# Swapping side chains on a nanobody against a DUF4258 protein

The target is a DUF4258 domain-containing protein from Hyphomicrobiales. Its binding site combines helical surfaces, a short loop and a stretch of strand.

Target sequence, possibly one domain of the protein: MSNIIPMKAPQPKKLSRQEFKNHVLKLLETGQVKVTAHLRRDHPERAISFRQIEMCLEKGTVQTDPFLNAYGNWQGEIYRHMAGQELIVVAALEWEEQVIVITAFEP

Starting binder, a 116-residue nanobody: QVQLQESGGGLVQPGGSLRLSCAASGDVESIVVIGWYRQSPGKQRELVATINSLGHPNHVYSVKGRFTISRENAKNAWYLQMNSLKPEDTGVYYCHARLFDGEDSWGQGTQVTVSS

Modelled complex:
């Protein structure tokens, strides 16, 4: 008899903007967020802090439809405008494990 | 790298209160979440509460309403206020930090003993 034990819920084949945002918010609650090494090397002098990225992930709006990226993760862009500053955070979901922040920039 | 140091443990009677402190040094701006874990003799270390860098707390069911995790921004310090303590709360309490690069840091632990 096969002993197959599912480890976690499978990644869906479709994901709406609101569903993408909801999963980002769920992972933020427990701090399951990781910034890639590429982001850290490319922009040390531009002063986008992790706190600004977190605020954008929490309060921002997914303005384009998410898509499956080359690694097979759902990817989206989250936009926030506050106090005359605009920020875009490009994020991917490692399904139910963590949010990967791929890059962040001021448009 | 982040270093954590706990304090505030001790001996207290059932129904009493303690406040644990966790002080962080090093790259504290990299901390994504701070957690308190506890380990009773013969048991695995278990989560008690977390607070993320946005100030959002989360408490496990067994301590909800009795324990409160909080942050003091000016001192890079976090607290676990423990009220209505029970003998079952006895254990070593550990502060934990998760960093945005995915690394974890642990303190050395502080003993909490709830006994008549």
């Amino acid at each position: 008899m096969s002993n197959i034990i599912p480890m976690k819920a499978p990644q869906p084949k479709k994901l709406s903007r609101q569903e993408f945002k909801n999963h980002v918010l769920k992972l933020l609650e427990t701090g399951q967020v990781k910034v890639t090494a590429h982001l850290r090397r490319d922009h040390p002098e531009r002063a986008i802090s992790f706190r600004q990225i977190e605020m954008c992930l929490e309060k921002g709006t997914v303005q384009t439809d998410p898509f499956l990226n080359a690694y097979g993760n759902w990817q989206g862009e989250i936009y926030r405008h506050m106090a005359g500053q605009e920020l875009i955070v490009v994020a991917a979901l490692e399904w139910e494990e963590q949010v990967i922040v791929i890059t962040a920039f001021e448009p | 790298q982040v270093q954590l140091q706990e304090s505030g443990g001790g001996l207290v009677q059932p129904g009493g209160s303690l406040r644990l402190s966790c002080a962080a040094s090093g790259d504290v701006e990299s901390i994504v979440v701070i957690g308190w874990y506890r380990q009773s003799p013969g048991k695995q270390r278990e989560l008690v509460a977390t607070i993320n860098s946005l100030g959002h707390p989360n408490h496990v069911y067994s301590v909800k309403g009795r324990f409160t995790i909080s942050r003091e921004n000016a001192k890079n310090a976090w607290y676990l206020q423990m009220n209505s303590l029970k003998p079952e709360d006895t254990g070593v309490y550990y502060c934990h930090a998760r960093l945005f690069d995915g690394e974890d840091s642990w303190g050395q632990g502080t003993q909490v003993t709830v006994s008549s």

The target's helices contribute Leu28, Glu29, Thr30, Phe50, Arg51, Glu54, Met55 and Glu58. Gly31 lies in the loop, and Val33, Lys34 and Val35 in the strand. Numbering runs sequentially along each chain, without an antibody scheme.

All structures and binding effects here, however plausible, are computed rather than measured. Each round starts from the best design so far, called the parent.

## Round 1: N52H and D101E

In silico, N52H with D101E should sharply lower affinity. In the parent, CDR2 Asn52 hydrogen-bonds to the backbone of target Leu28, and CDR3 Asp101 forms a salt bridge with target Arg40. Both replacements are larger and may upset that geometry, but the variant has no reliable pose, and neither swap can be singled out. The parent stays.

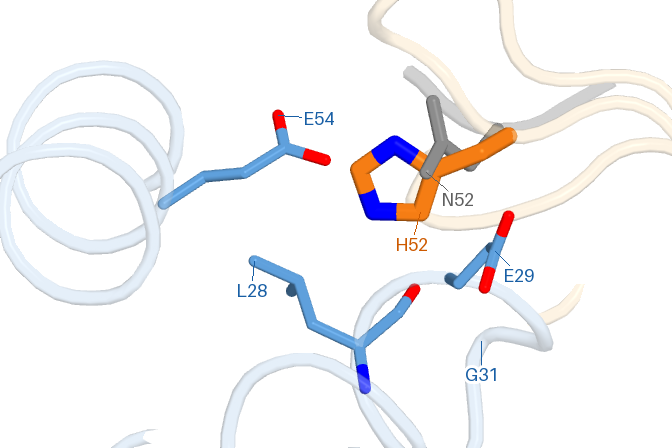
N52H beside target Leu28, Glu29, Gly31 and Glu54, with the old side chain gray, the new one orange and target residues blue. Here and below, any dashes link polar atoms that lie close in one sampled model; the text goes by what most predictions agree on, which may be fewer bonds.

## Round 2: L54V and F100Y

The predicted effect of L54V with F100Y is to reduce binding greatly relative to the parent. CDR2 Leu54 rests against target Glu54 and Glu58. CDR3 Phe100 lies against target Val35, Arg40 and Phe50, and shares a backbone hydrogen bond with Val35. Valine shortens one side chain and tyrosine adds a hydroxyl to the other. With no dependable model of the complex, the cause remains open, and both are dropped.

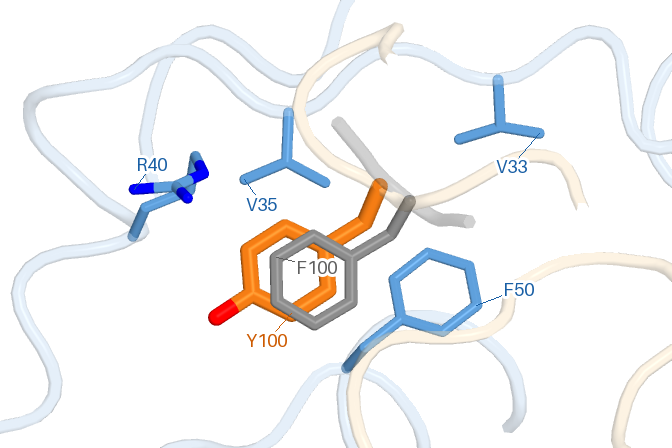
F100Y among target Val33, Val35, Arg40 and Phe50.

## Round 3: S53R and D101F

With S53R and D101F present, the binder's hold is expected to loosen considerably. The parent's CDR2 Ser53 hydrogen-bonds to target Glu54. Arginine offers a complementary charge but may be too long, while phenylalanine cannot replace the salt bridge from binder Asp101 to target Arg40. The variant's placement is uncertain, and the parent stands.

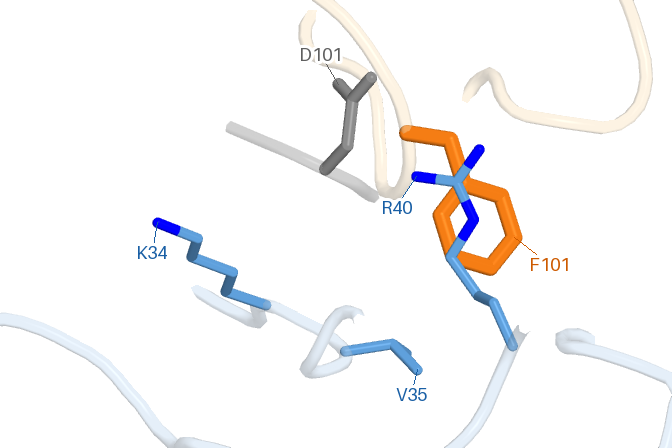
D101F, laid onto the parent's pose, near target Lys34, Val35 and Arg40.

## Round 4: V32N and D101S

V32N with D101S, compared with the parent, is predicted to enhance affinity. CDR1 Val32 touches target Gly31 and Phe50; Asn32 keeps the Gly31 contact and hydrogen-bonds to the backbones of target Gly31 and Val33. Binder Ser101 gives up the salt bridge and only grazes target Lys34 and Val35, while binder Phe100 trades target Arg40 for Glu54. The salt bridge appears dispensable, though neither swap can take sole credit. This design becomes the parent.

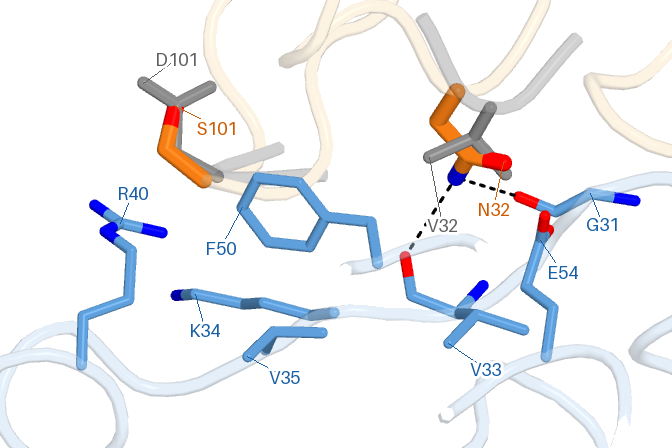
V32N and D101S with target Gly31, Val33, Lys34, Val35, Arg40, Phe50 and Glu54.

## Round 5: N32H

With N32H, the modelled binder binds far more weakly than the parent. Binder Asn32 sits close to the target backbone at Gly31 and Val33, where a rigid imidazole ring may not fit. No trustworthy pose emerges to check that idea, and Asn32 stays.

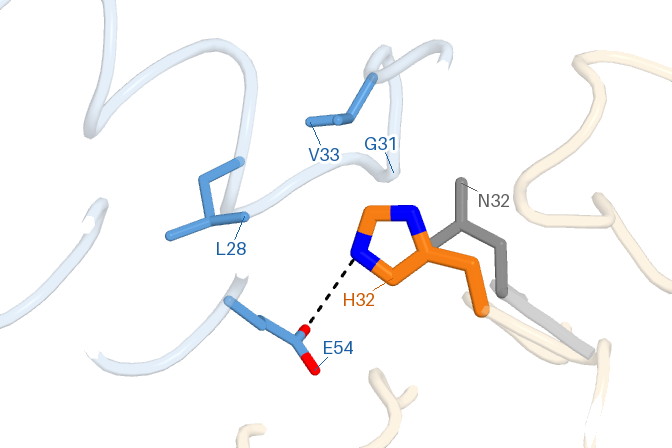
N32H near target Leu28, Gly31, Val33 and Glu54.

## Round 6: N52L and F100N

By computation, N52L with F100N should lower affinity substantially. Binder Asn52 now hydrogen-bonds to the backbones of target Leu28 and Glu29, which a leucine side chain cannot do. Asparagine at 100 removes the ring lying against target Val35, Phe50 and Glu54. Either loss could matter, but the new contacts are unresolved. The parent is kept.

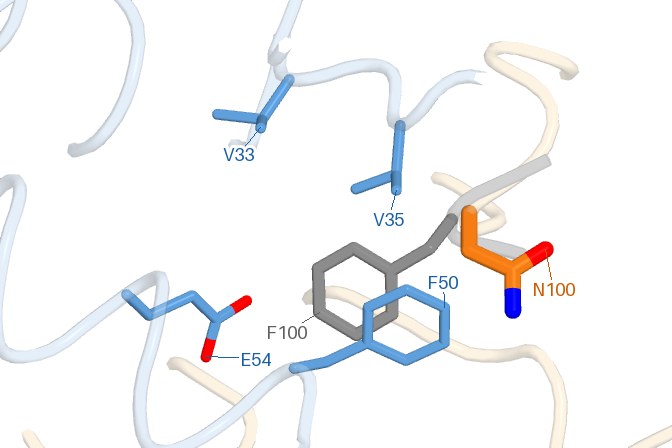
F100N facing target Val33, Val35, Phe50 and Glu54.

## Round 7: L54N and F100L

What L54N with F100L does to predicted binding is reduce it steeply. Binder Leu54, now against target Leu28 and Glu54, turns polar. Position 100 stays hydrophobic but loses its flat aromatic face. Poorer packing at either place is plausible, although the variant settles into no convincing pose. Neither swap is retained.

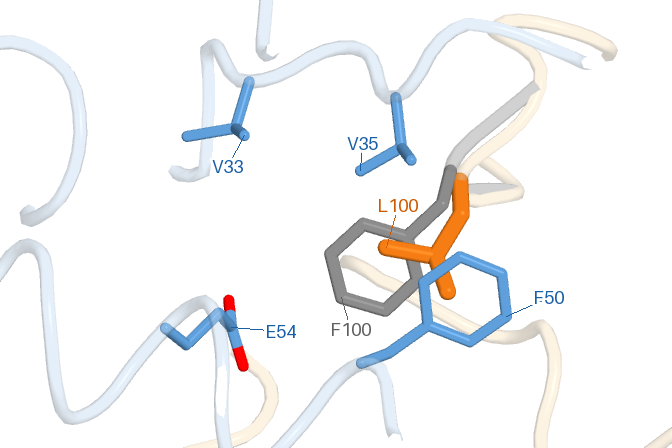
F100L, superimposed on the parent's pose, with target Val33, Val35, Phe50 and Glu54.

## Round 8: F100R

Once F100R is present, the modelled grip loosens markedly. Arginine could in principle pair with target Glu54, yet no credible complex results. This single swap suggests that a flexible, charged chain is a poor substitute for a ring against target Val35 and Phe50. The binder keeps Phe100.

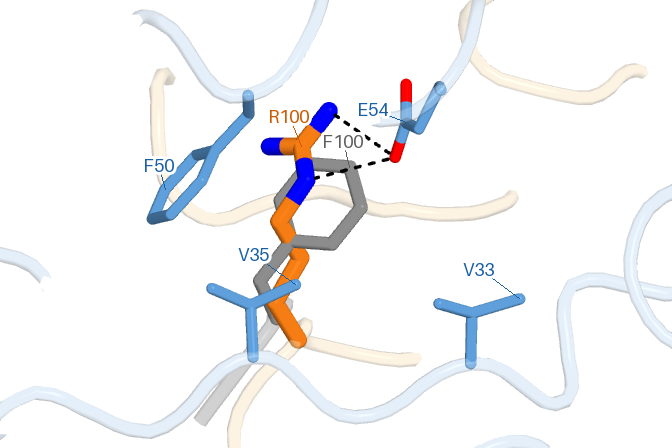
F100R beside target Val33, Val35, Phe50 and Glu54.

## Round 9: N32A

Relative to the parent, N32A is predicted to enhance affinity. Binder Ala32 loses asparagine's hydrogen bonds and only brushes target Gly31, Val33 and Glu54. Elsewhere, binder His56 gains a hydrogen bond to target Glu29, and binder Phe100 reaches target Val33. A small side chain here may let the neighbouring loops sit better. Ala32 is carried forward.

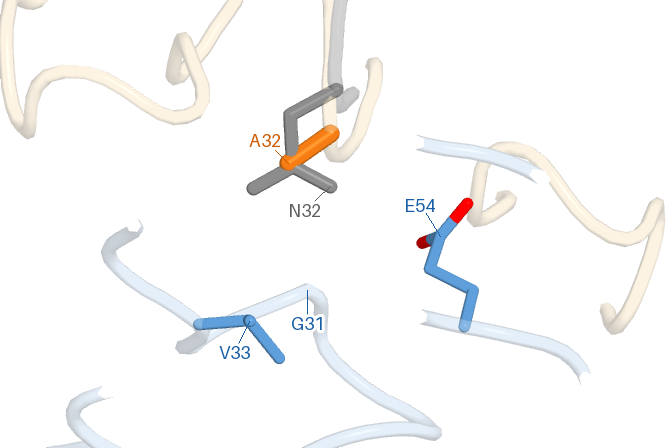
N32A with target Gly31, Val33 and Glu54.

## Round 10: N52T

Evaluated with N52T, the binder is expected to bind more strongly than the parent. Binder Asn52 hydrogen-bonds to the backbone of target Leu28 and touches Glu29; Thr52 instead nestles against target Thr30 and Gly31. The bond from binder His56 to target Glu29 also disappears. A compact, branched side chain may fit this turn well enough to offset both lost bonds. Thr52 joins the parent.

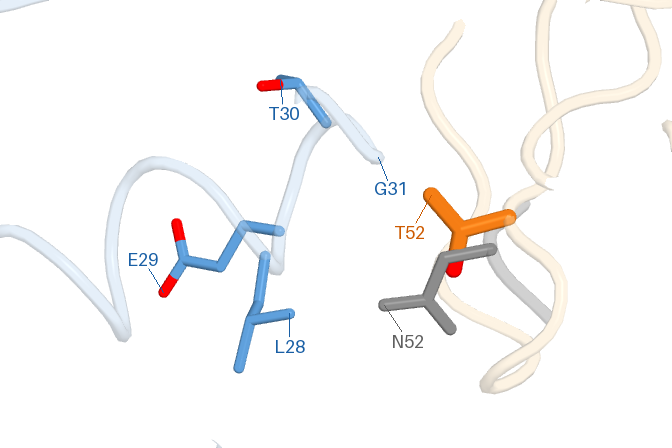
N52T along target Leu28, Glu29, Thr30 and Gly31.

## Round 11: S53G and F100H

In silico, S53G with F100H should lower affinity by a wide margin. Binder Gly53 loses serine's hydrogen bond to target Glu54. Binder His100 bonds to that glutamate and retains the contacts with target Val35 and Phe50, but loses Val33. Binder Leu54 picks up target Met55. The missing hydroxyl, the more polar ring or both may outweigh these gains, and the parent stays.

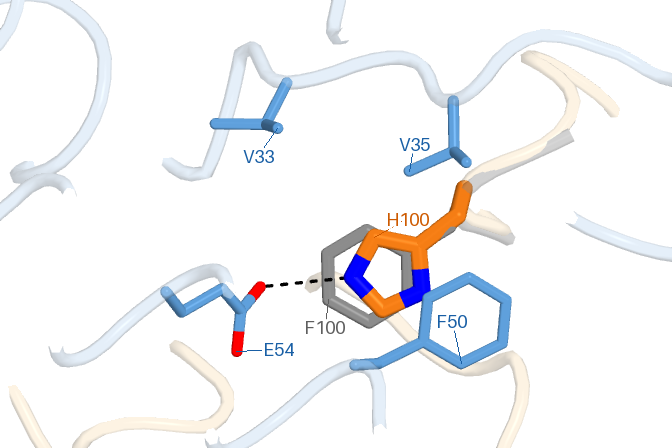
F100H among target Val33, Val35, Phe50 and Glu54.

## Round 12: A32L

The computed effect of A32L is to reduce binding heavily. Where binder Ala32 just skims target Gly31, leucine presses on target Leu28, Gly31, Val33 and Glu54, and the nanobody shifts. New contacts form with target Thr30, Met55 and the Glu29 backbone, but binder Thr52 leaves target Thr30 and Gly31, and binder His56 leaves Glu29. Leucine seems to act as a wedge despite its added contacts. Ala32 stays.

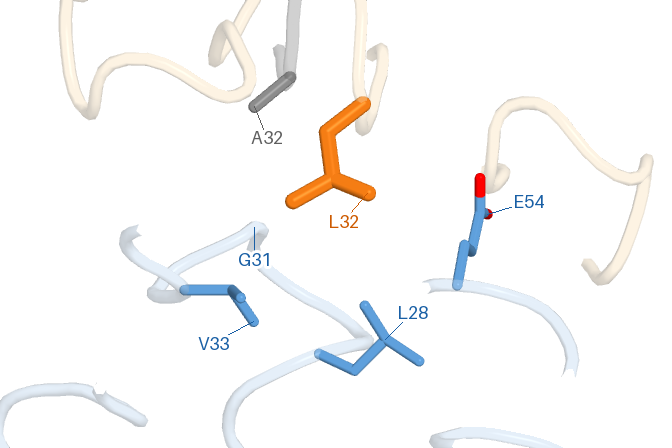
A32L against target Leu28, Gly31, Val33 and Glu54.

## Round 13: H56Y and P57T

Provided H56Y and P57T are present, the binder's hold is predicted to tighten. In CDR2, Tyr56 keeps histidine's contact with target Glu29 and also reaches Glu58, packing against it and forming a hydrogen bond. Neither proline nor threonine at binder position 57 touches the target consistently. The contacts point to tyrosine's longer reach, but removing proline could also relax the loop, so the credit stays with the pair. Both are carried forward.

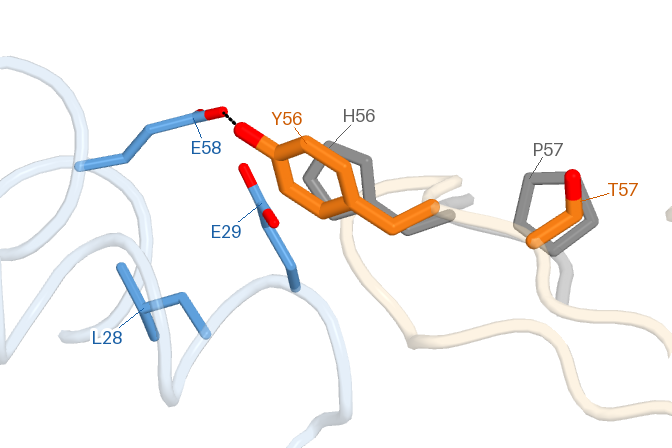
H56Y and P57T near target Leu28, Glu29 and Glu58.

## Round 14: S53T and L54Y

S53T with L54Y, set against the parent, is predicted to reduce affinity severely. Binder Ser53 bonds to target Glu54, and binder Leu54 fits against target Leu28, Glu54 and Glu58. Threonine keeps a hydroxyl, but both swaps add bulk beside the helix. Crowding is only a guess, since the variant cannot be placed reliably. The parent is unchanged.

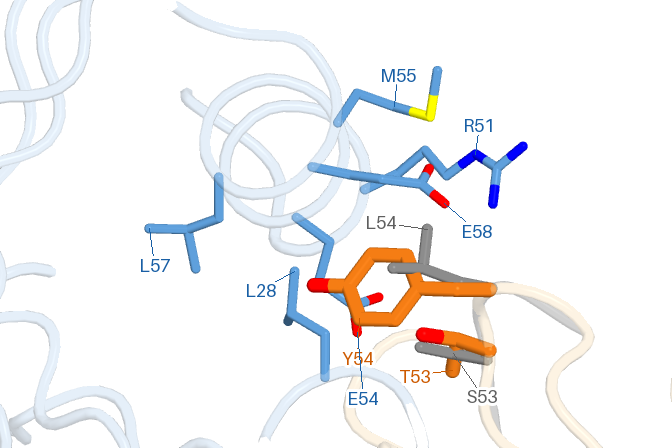
S53T and L54Y, laid onto the parent's pose, with target Leu28, Arg51, Glu54, Met55, Leu57 and Glu58.

## Round 15: F100Y

With F100Y alone, the modelled binder binds about as strongly as the parent. Binder Tyr100 preserves the packing against target Val33, Val35, Phe50 and Glu54, and the backbone bond to Val35. It adds a hydrogen bond to Glu54, while binder Ser30 loses touch with target Phe50. This tolerance casts suspicion on L54V in round 2, although the parent has since changed. Phe100 is kept.

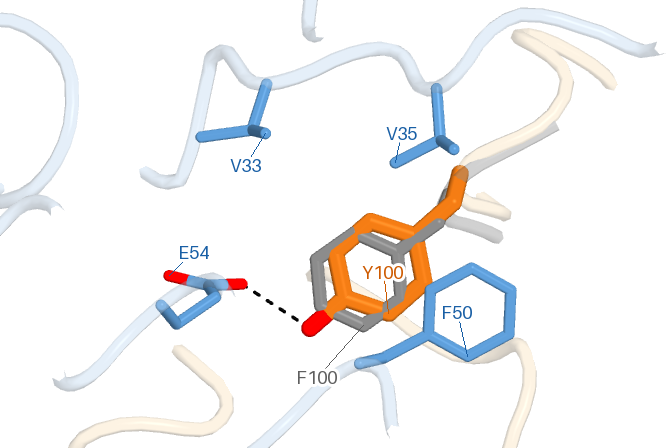
F100Y facing target Val33, Val35, Phe50 and Glu54.

## Round 16: S53Q and F100R

By computation, S53Q with F100R should lower affinity greatly. Binder Gln53 loses serine's hydrogen bond and scarcely meets target Arg51 and Glu54. Binder Arg100 keeps the backbone bond and the contact with target Phe50, and forms a salt bridge with Glu54, but no longer packs against either target valine. Binder Ser30 also leaves target Phe50. The charge pair apparently cannot repay these losses, and both swaps are dropped.

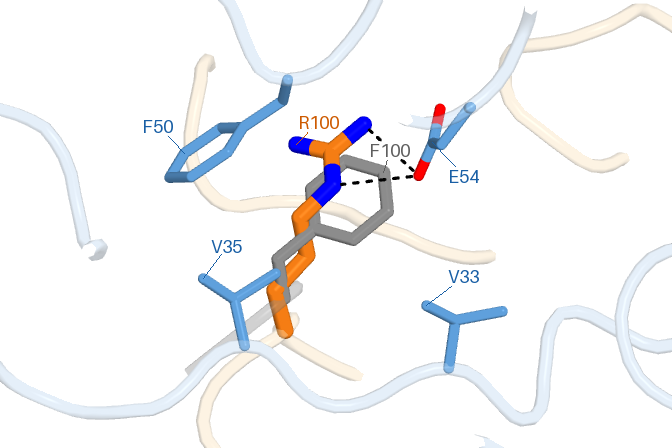
F100R with target Val33, Val35, Phe50 and Glu54.

## Round 17: E29K and F100K

What E29K with F100K does to predicted binding is cut it sharply. The binder's own Glu29, in CDR1, makes only glancing contact with target Phe50, whereas Phe100 is central to the interface. The arginine results make the lost ring the likelier cause, but the swaps are not separated and the pose is uncertain. The parent stays.

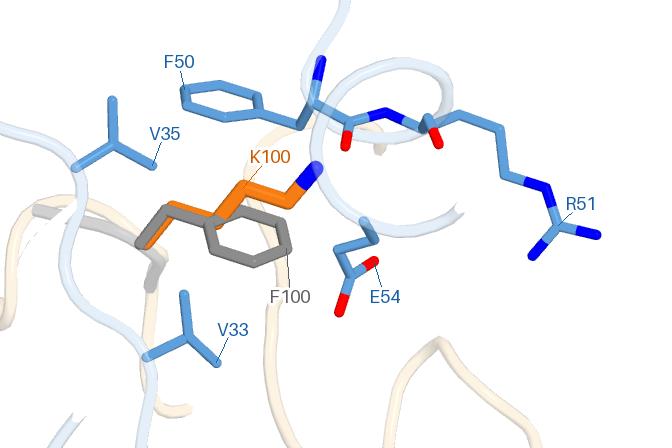
F100K, overlaid on the parent's pose, near target Val33, Val35, Phe50, Arg51 and Glu54.

## The resulting design

The best design comes from round 13 and carries V32A, N52T, H56Y, P57T and D101S. It is predicted to bind far better than the starting nanobody, with a confidently modelled interface.

Final sequence: QVQLQESGGGLVQPGGSLRLSCAASGDVESIAVIGWYRQSPGKQRELVATITSLGYTNHVYSVKGRFTISRENAKNAWYLQMNSLKPEDTGVYYCHARLFSGEDSWGQGTQVTVSS

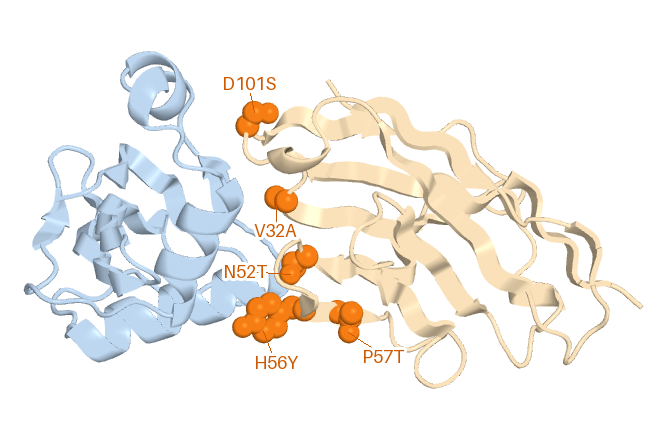
The whole final complex, with the target pale blue, the binder pale orange and side chains that differ from the start as orange spheres.

## What this target wants from a binder

The predictions favor an aromatic anchor at binder position 100, lying against target Val33, Val35, Phe50 and Glu54, with its backbone bonded to Val35. Phenylalanine and tyrosine serve about equally. Arginine fares poorly alone, as do asparagine, leucine, histidine and lysine in paired swaps.

In CDR2, the favored set is a compact Thr52 against target Thr30 and Gly31, a small Ser53 bonding to target Glu54, a hydrophobic Leu54 against target Leu28, Glu54 and Glu58, and Tyr56 spanning target Glu29 and Glu58. Evidence for binder positions 53, 54 and 56 comes only from paired swaps. Binder Asn58 adds a bond to the backbone of target Glu29.

In CDR1, Ser30 touches target Phe50 and binder Val33 touches target Gly31, while position 32 does best as a small alanine. The predictions argue against histidine or leucine there, and against trading the aromatic anchor for positive charge, despite the site's glutamates. The salt bridge from binder position 101 can be given up. Overall, they favor side chains that fit the available space over those that merely add contacts.